A binder for this site, on a putative restriction endonuclease domain-containing protein from Alphaproteobacteria, has to satisfy two kinds of chemistry. An exposed strand edge and an extended loop need backbone hydrogen-bond partners, while the surface beside them mixes greasy side chains with charged ones. All structures and effects of mutations described here are inferred from computer predictions, not measured.

The target: MGAIFDRPQIPTKHRFDVDAYYKLAEAGILPNPHRVELIDGEIIDLNAIGSPHAAITTRLTRQFIRAVGDLAIISVQNPLRLDSYNEPEPDLLVLRPRADDYQANHPGAADVLLLIEVSETSLGHDRGRKLALYAKFGVPEVWIVDIAGAAVEVCRQPKDGAYVSQERRTSGMLAPALVKGIEIDVAALLA

The starting 63-residue minibinder: MKIEKIKVPAYLTEDGKWDVLGIEIEGLIEANLIEEDDKRYLLVKTKNKDSDTKTYSAYRLKK

Backbone model:
Amino acid sequence: MGAIFDRPQIPTKHRFDVDAYYKLAEAGILPNPHRVELIDGEIIDLNAIGSPHAAITTRLTRQFIRAVGDLAIISVQNPLRLDSYNEPEPDLLVLRPRADDYQANHPGAADVLLLIEVSETSLGHDRGRKLALYAKFGVPEVWIVDIAGAAVEVCRQPKDGAYVSQERRTSGMLAPALVKGIEIDVAALLA
Amino acid sequence: MKIEKIKVPAYLTEDGKWDVLGIEIEGLIEANLIEEDDKRYLLVKTKNKDSDTKTYSAYRLKK
């Protein structure tokens, strides 16, 4: 114990929970609070959305709303609350219907039928981290639209923090496993 | 609640990282002291080497 008192104390890295996250945003500490997400207690500042990313999100939004009508809710670039330390902001969610359109509370993992992330660059460390997070919380199906690679990566069957089924599509018709009525021409989406 | 943001000096080390209040930070963009309620934090913004994203991280400091 005497030798320990001679050492400087190492500061502990702090994990923000959702309450602190919203307090920082409300206080103006986060200069762009509409373009942030909370991942494992860290606040991630998202890049500006380029026009190719926006075009793909627009195509998906239009087609999905027409396909599902009132049978599902299409949520675009809104929060998904996985737990107190994890609130990502996916590019698109297909959610189970809820009468208040999630006005009272953000959706959780159990509400998600399909999650879509759109990527303008190569998949990086942060994308792998988020994919593992979605699998850990049981998000049933994730599509990663890889603009640079002109492909859609389809991840299904979450188990033990990973997706058992992962396949890469460059063409043909793609449909989510849990949502009837949605069918996307992969090549046309990426054109 | 009152949050006060104070910029904190950073010093470049020999290995190309930044020293902020004795904490070694890679990819530093910005460092600030923040007080929230009774707690003090060193809030750092960093750029990840492997992605386009920027991250805010915090280190809780003793009062």

The binder's sixth strand pairs with target D45, I43 and H14, while its other side chains reach target F16, K23 and I29. Target residues are always labeled as such; the rest are the binder's. Each variant is compared with the template, the best design so far.

We begin with D37→E, at a loop position with no steady target contact. When it is modeled, the complex is essentially unaffected. The longer acid finds no lasting partner either, and the template stays.

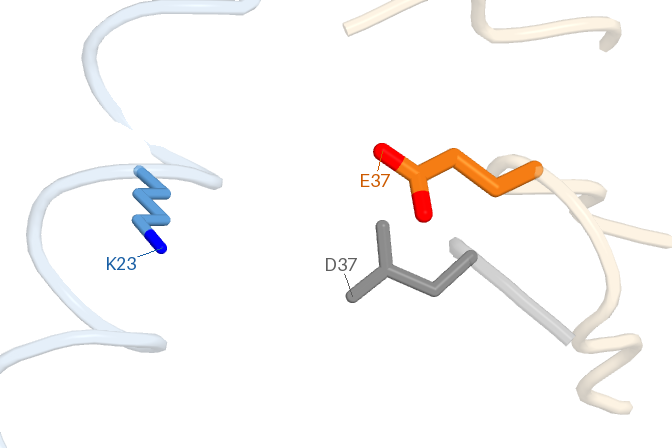
D37→E near target K23, with the old side chain gray, the new one orange and target residues blue. Each close-up shows one of several predicted models, with close polar atoms joined by dashes; the text follows the consensus of the predictions, so the two can differ.

In M1→E/L43→M, the old residues rest on target K23 and F16, respectively. Think of the pair as neutral for predicted binding. E1 makes no steady contact and M43 shifts to target I29, perhaps trading one greasy contact for another. Neither is kept.

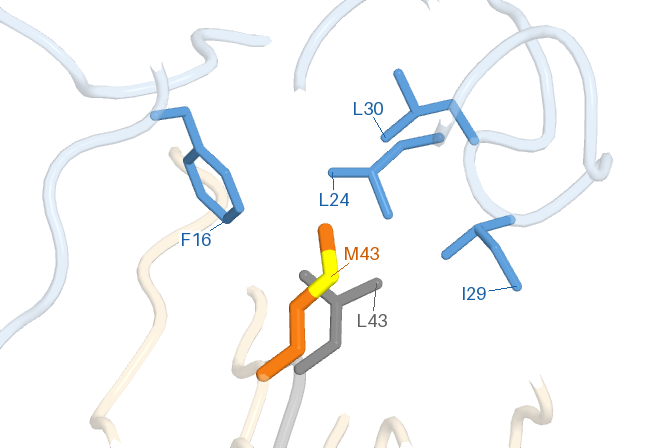
L43→M among target F16, L24, I29 and L30.

K54→F/K63→N changes a strand residue whose backbone pairs with target D45 and a terminal residue with no steady contact. With both, the complex is predicted to be more tightly bound, and this becomes the template. F54 adds a backbone hydrogen bond to target D45, and N63 grazes target Q9. Elsewhere, L21 meets target P11 and S57 hydrogen-bonds to target E42, though K45 loses its salt bridge to target D45. The strand may sit better, but neither mutation can be credited alone.

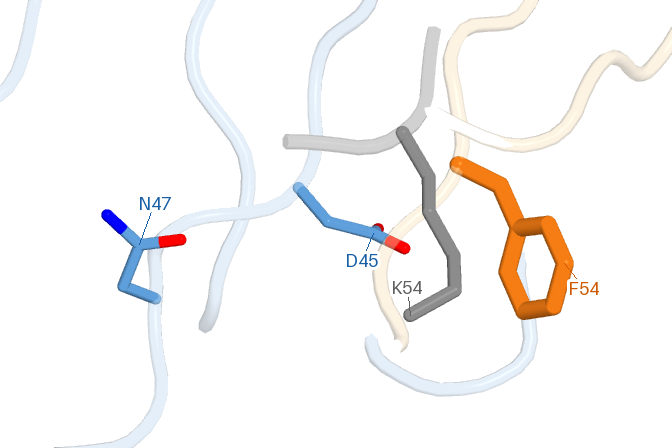
K54→F beside target D45 and N47.

I34→N/T53→I replaces a residue that brushes target L24 and one that leans on target D45. For this binder, the pair greatly hinders predicted binding and is discarded. No reliable pose emerges, so there are no contacts to read. A polar amide may disturb packing at 34, or isoleucine may suit the acidic surroundings of 53 poorly.

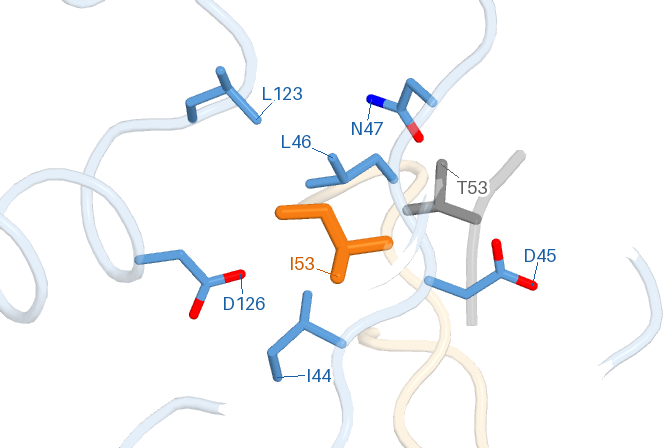
The site of T53→I, with target I44, D45, L46 and D126.

In T55→L/K62→A, the threonine lies against target E42 and I44, and the lysine skims target Q9. When the pair is modeled, the complex is strongly destabilized, and the template stays. The binder's placement is again uncertain. Losing a strand-favoring threonine within the paired segment is one possible cause.

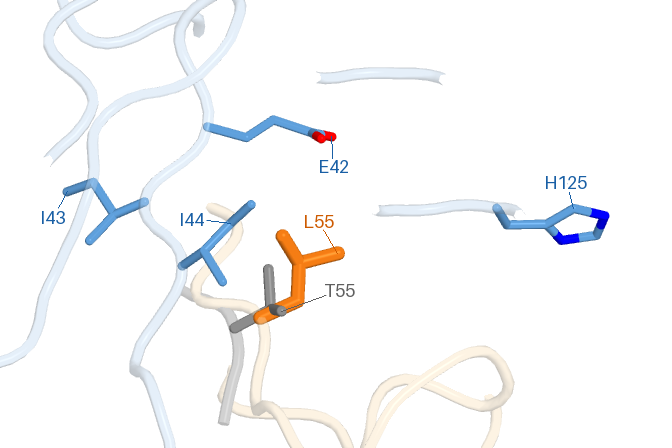
The site of T55→L, with target E42, I43, I44 and H125.

A58→L/K62→L changes that lysine again, along with an alanine that pairs with the backbone of target H14 and nestles against target H14 and F16. Think of this as a predicted downgrade to binding, so it is dropped. L58 keeps those contacts and L62 grazes target Q9 and I10, but I3, L21 and S57 each lose a packing contact. Extra bulk may be nudging the binder out of position.

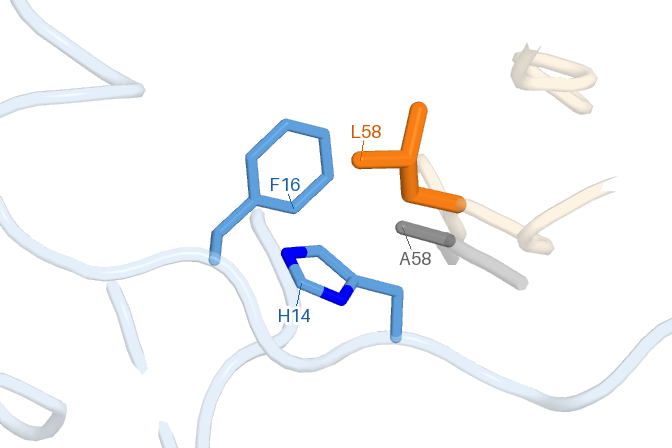
A58→L against target H14 and F16.

I34→V/K62→S shortens two residues that lightly touch target L24 and Q9, respectively. With these, the modeled complex seems more loosely bound, and neither is kept. V34 has no steady contact, S62 still skims target Q9, and S57 stops packing against target E42. These small shifts do not clearly explain the loss.

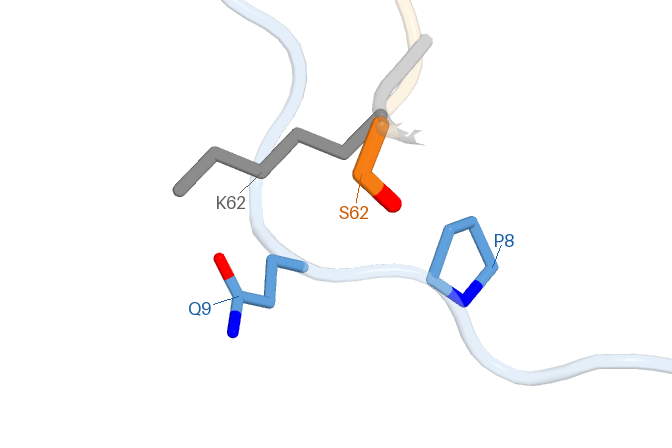
K62→S near target P8 and Q9.

E36→L replaces a strand glutamate that forms a salt bridge with target K23. For this binder, it greatly helps predicted binding and enters the template. L36 lies against A20, K23 and L24 of the target helix, D37 takes over the salt bridge, and Y41 reaches target F16. Lysine has a long hydrocarbon stem, so leucine probably buries that greasy surface while the neighboring acid attends to the charged tip.

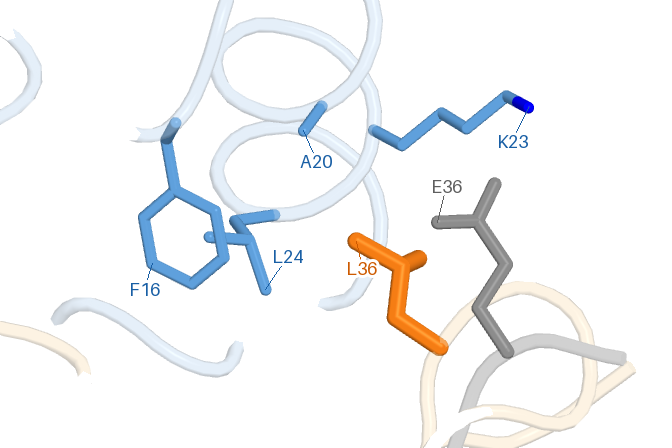
E36→L among target F16, A20, K23 and L24.

In Y59→L/R60→V, the tyrosine spans target P11, T12 and K13, and the arginine's backbone pairs with target T12. When these are modeled, the complex is strongly destabilized, so the template stands. V60 keeps the pairing and touches target T12 and H14, but L59 loses target T12, and L21, L36 and Y41 each give up a contact. Gains around target D45 to N47 do not compensate. The broad ring may brace this loop, though the arginine could matter too.

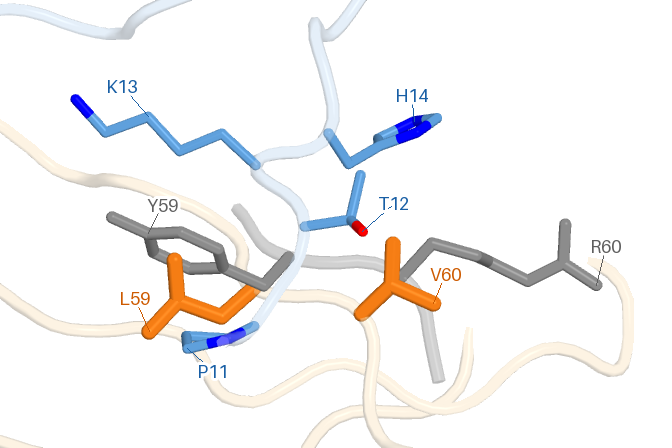
Y59→L/R60→V along target P11, T12, K13 and H14.

L43→V trims a leucine that sits against target F16. Think of it as a downgrade to predicted binding; leucine stays. Valine scarcely reaches the ring, and L36 slips off target L24. The shorter, beta-branched side chain probably leaves this patch underfilled.

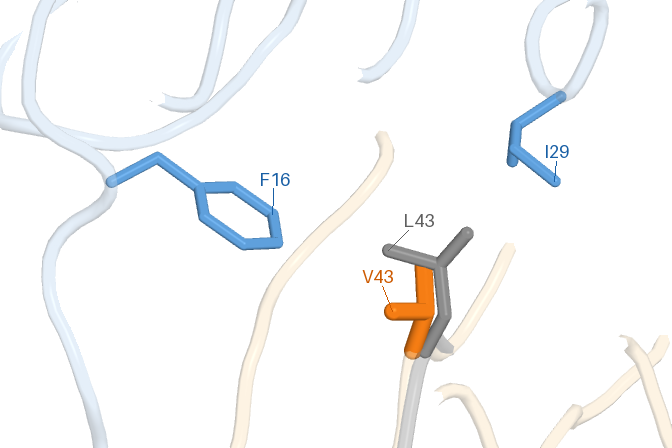
L43→V beside target F16 and I29.

L43→I/Y56→F changes the same leucine and a tyrosine that touches target L30, P31 and I43, pairing with the backbone of the last. With both, the complex is predicted to be more loosely bound, and they are dropped. Each keeps its predecessor's contacts, although L36 loses target L24. Beta-branching at 43 may fit poorly, as with valine, but the missing hydroxyl at 56 cannot be ruled out.

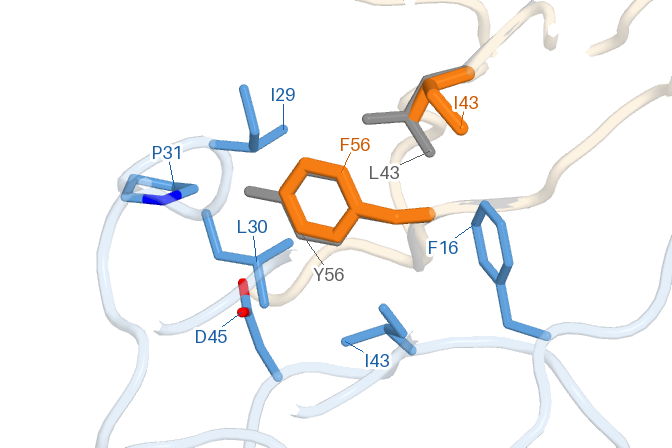
L43→I/Y56→F with target F16, I29, L30, P31 and I43.

D38→G/Y56→L alters that tyrosine and a loop aspartate with no steady contact. For this binder, the pair is predicted to be binding-neutral, and the template is unchanged. G38 stays clear of the target, while L56 holds target I43 but gives up target L30 and P31. The ring's longer reach therefore looks dispensable.

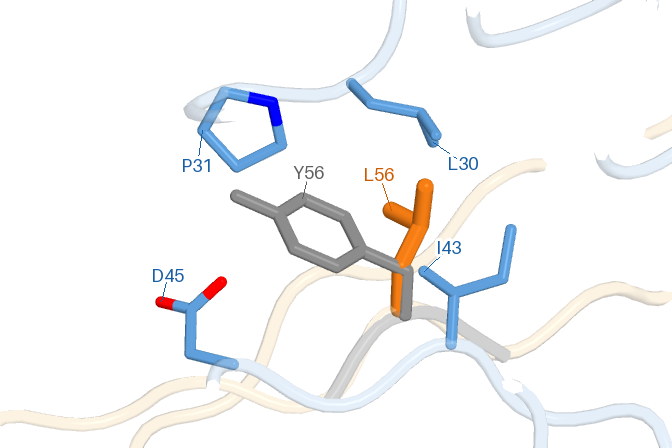
Y56→L near target L30, P31, I43 and D45.

I23→L/Y56→I combines another replacement of the tyrosine with a change to an isoleucine resting on target P11. When they are modeled, the complex is stabilized, giving a new template. L23 touches both target I10 and P11, while I56 keeps the pairing and packing with target I43. K45 regains its salt bridge, and D52 and T53 settle on target N47 and L46, though a few contacts fade, including L36 with target L24. Wider coverage at 23 or isoleucine's preference for strands at 56 could be responsible.

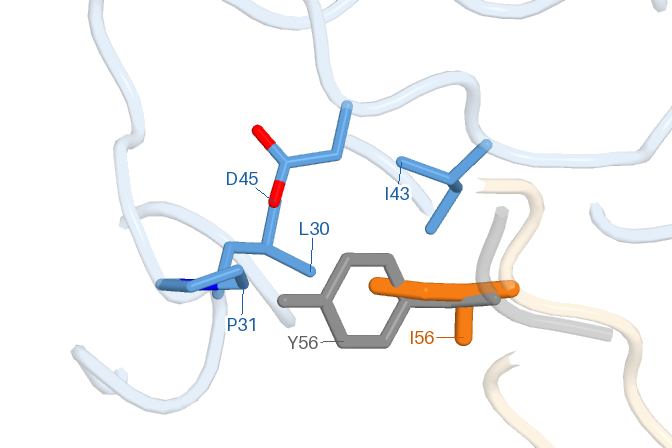
Y56→I near target L30, P31, I43 and D45.

A58→H changes only the alanine tucked against target H14 and F16. Think of it as a large predicted downgrade to binding; alanine stays. Histidine keeps the same partners, so the contacts do not explain the drop. Since the leucine-bearing variant also fared worse, the likeliest inference is that there is little room here.

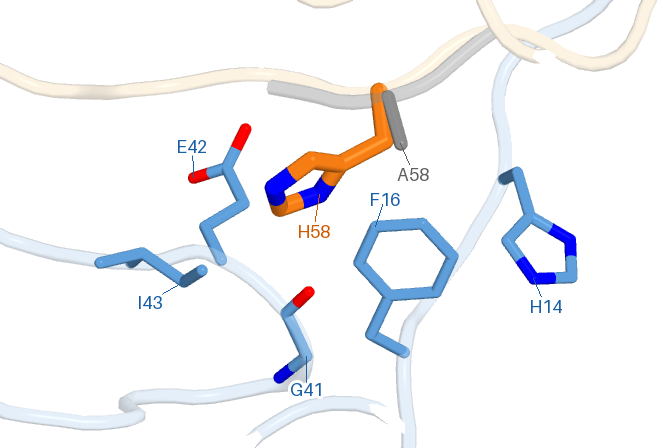
A58→H among target H14, F16, E42 and I43.

D52→E lengthens a loop residue lying against target N47. With it, the modeled complex seems about as tightly bound, and the template stays. E52 adds a backbone hydrogen bond to target N47, which may be worth little at an edge where water competes.

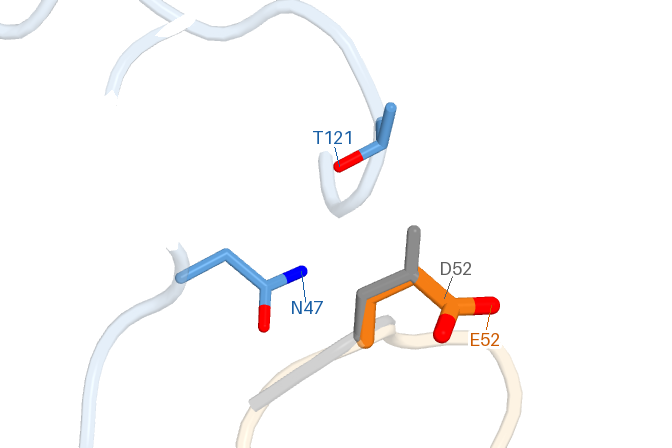
D52→E near target N47 and T121.

D52→L/F54→N changes that aspartate and the phenylalanine whose backbone pairs with target D45. For this binder, the pair is neutral for predicted binding and is not adopted. L52 packs against target N47 and makes a backbone hydrogen bond to it, while N54 preserves the pairing. Neither the charge nor the ring appears essential.

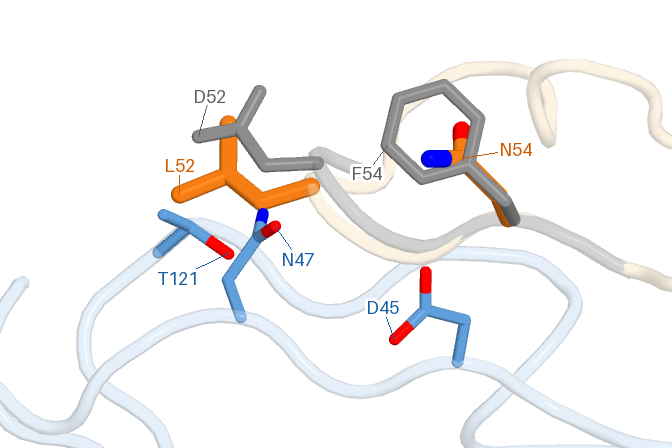
D52→L/F54→N with target D45, N47 and T121.

D50→S/F54→L alters the same phenylalanine and a loop residue that grazes target G124. When they are modeled, the complex is about as stable, and the template remains. S50 brushes target H125, and L54 pairs with and leans on target D45, while D52 and T53 lose their packing. Position 54 seems to contribute mainly through its backbone.

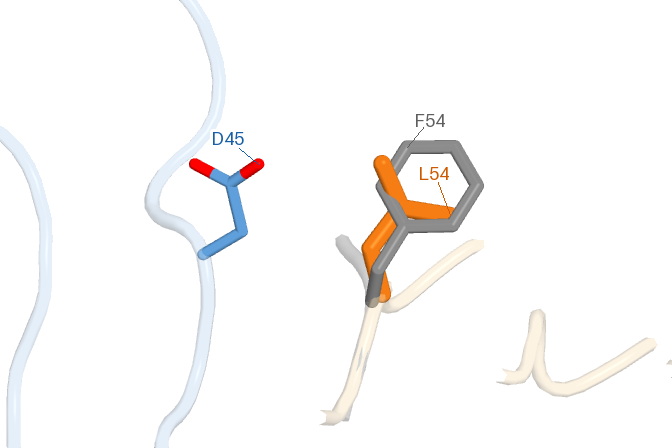
F54→L beside target D45.

The best design overall carries I23→L/E36→L/K54→F/Y56→I/K63→N. It has a confidently modeled interface and is predicted to bind far better than the start.

Its sequence: MKIEKIKVPAYLTEDGKWDVLGLEIEGLIEANLIELDDKRYLLVKTKNKDSDTFTISAYRLKN

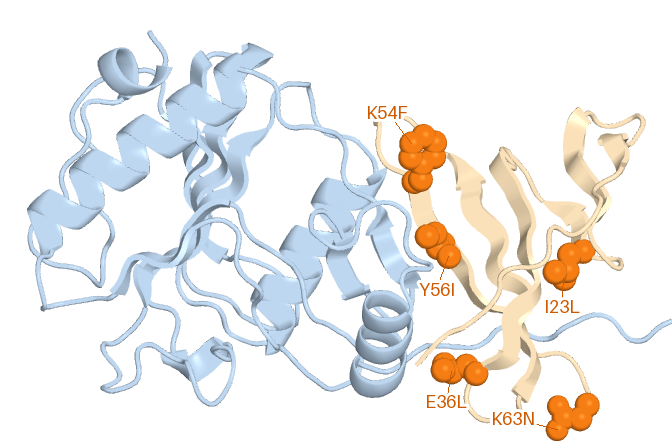
The final complex, with the target pale blue, the binder pale orange and side chains that differ from the start as orange spheres.

The predictions favor a binder whose strand pairs through positions 54, 56, 58 and 60 with target D45, I43, H14 and T12. Beside this strand, they favor leucine at 36 against the target helix, with a nearby acid for target K23, and leucine at 43 to reach target F16. Position 58 is best kept as small as alanine. Leucine at 23 and isoleucine at 56 are favored as a pair, while 52 and 54 accept varied side chains.

The main things to avoid are bulk at 58 and short or beta-branched residues at 43. It is also prudent to keep I34, T53, T55, Y59, R60 and K62, although each was changed only alongside another residue, so their individual importance is uncertain.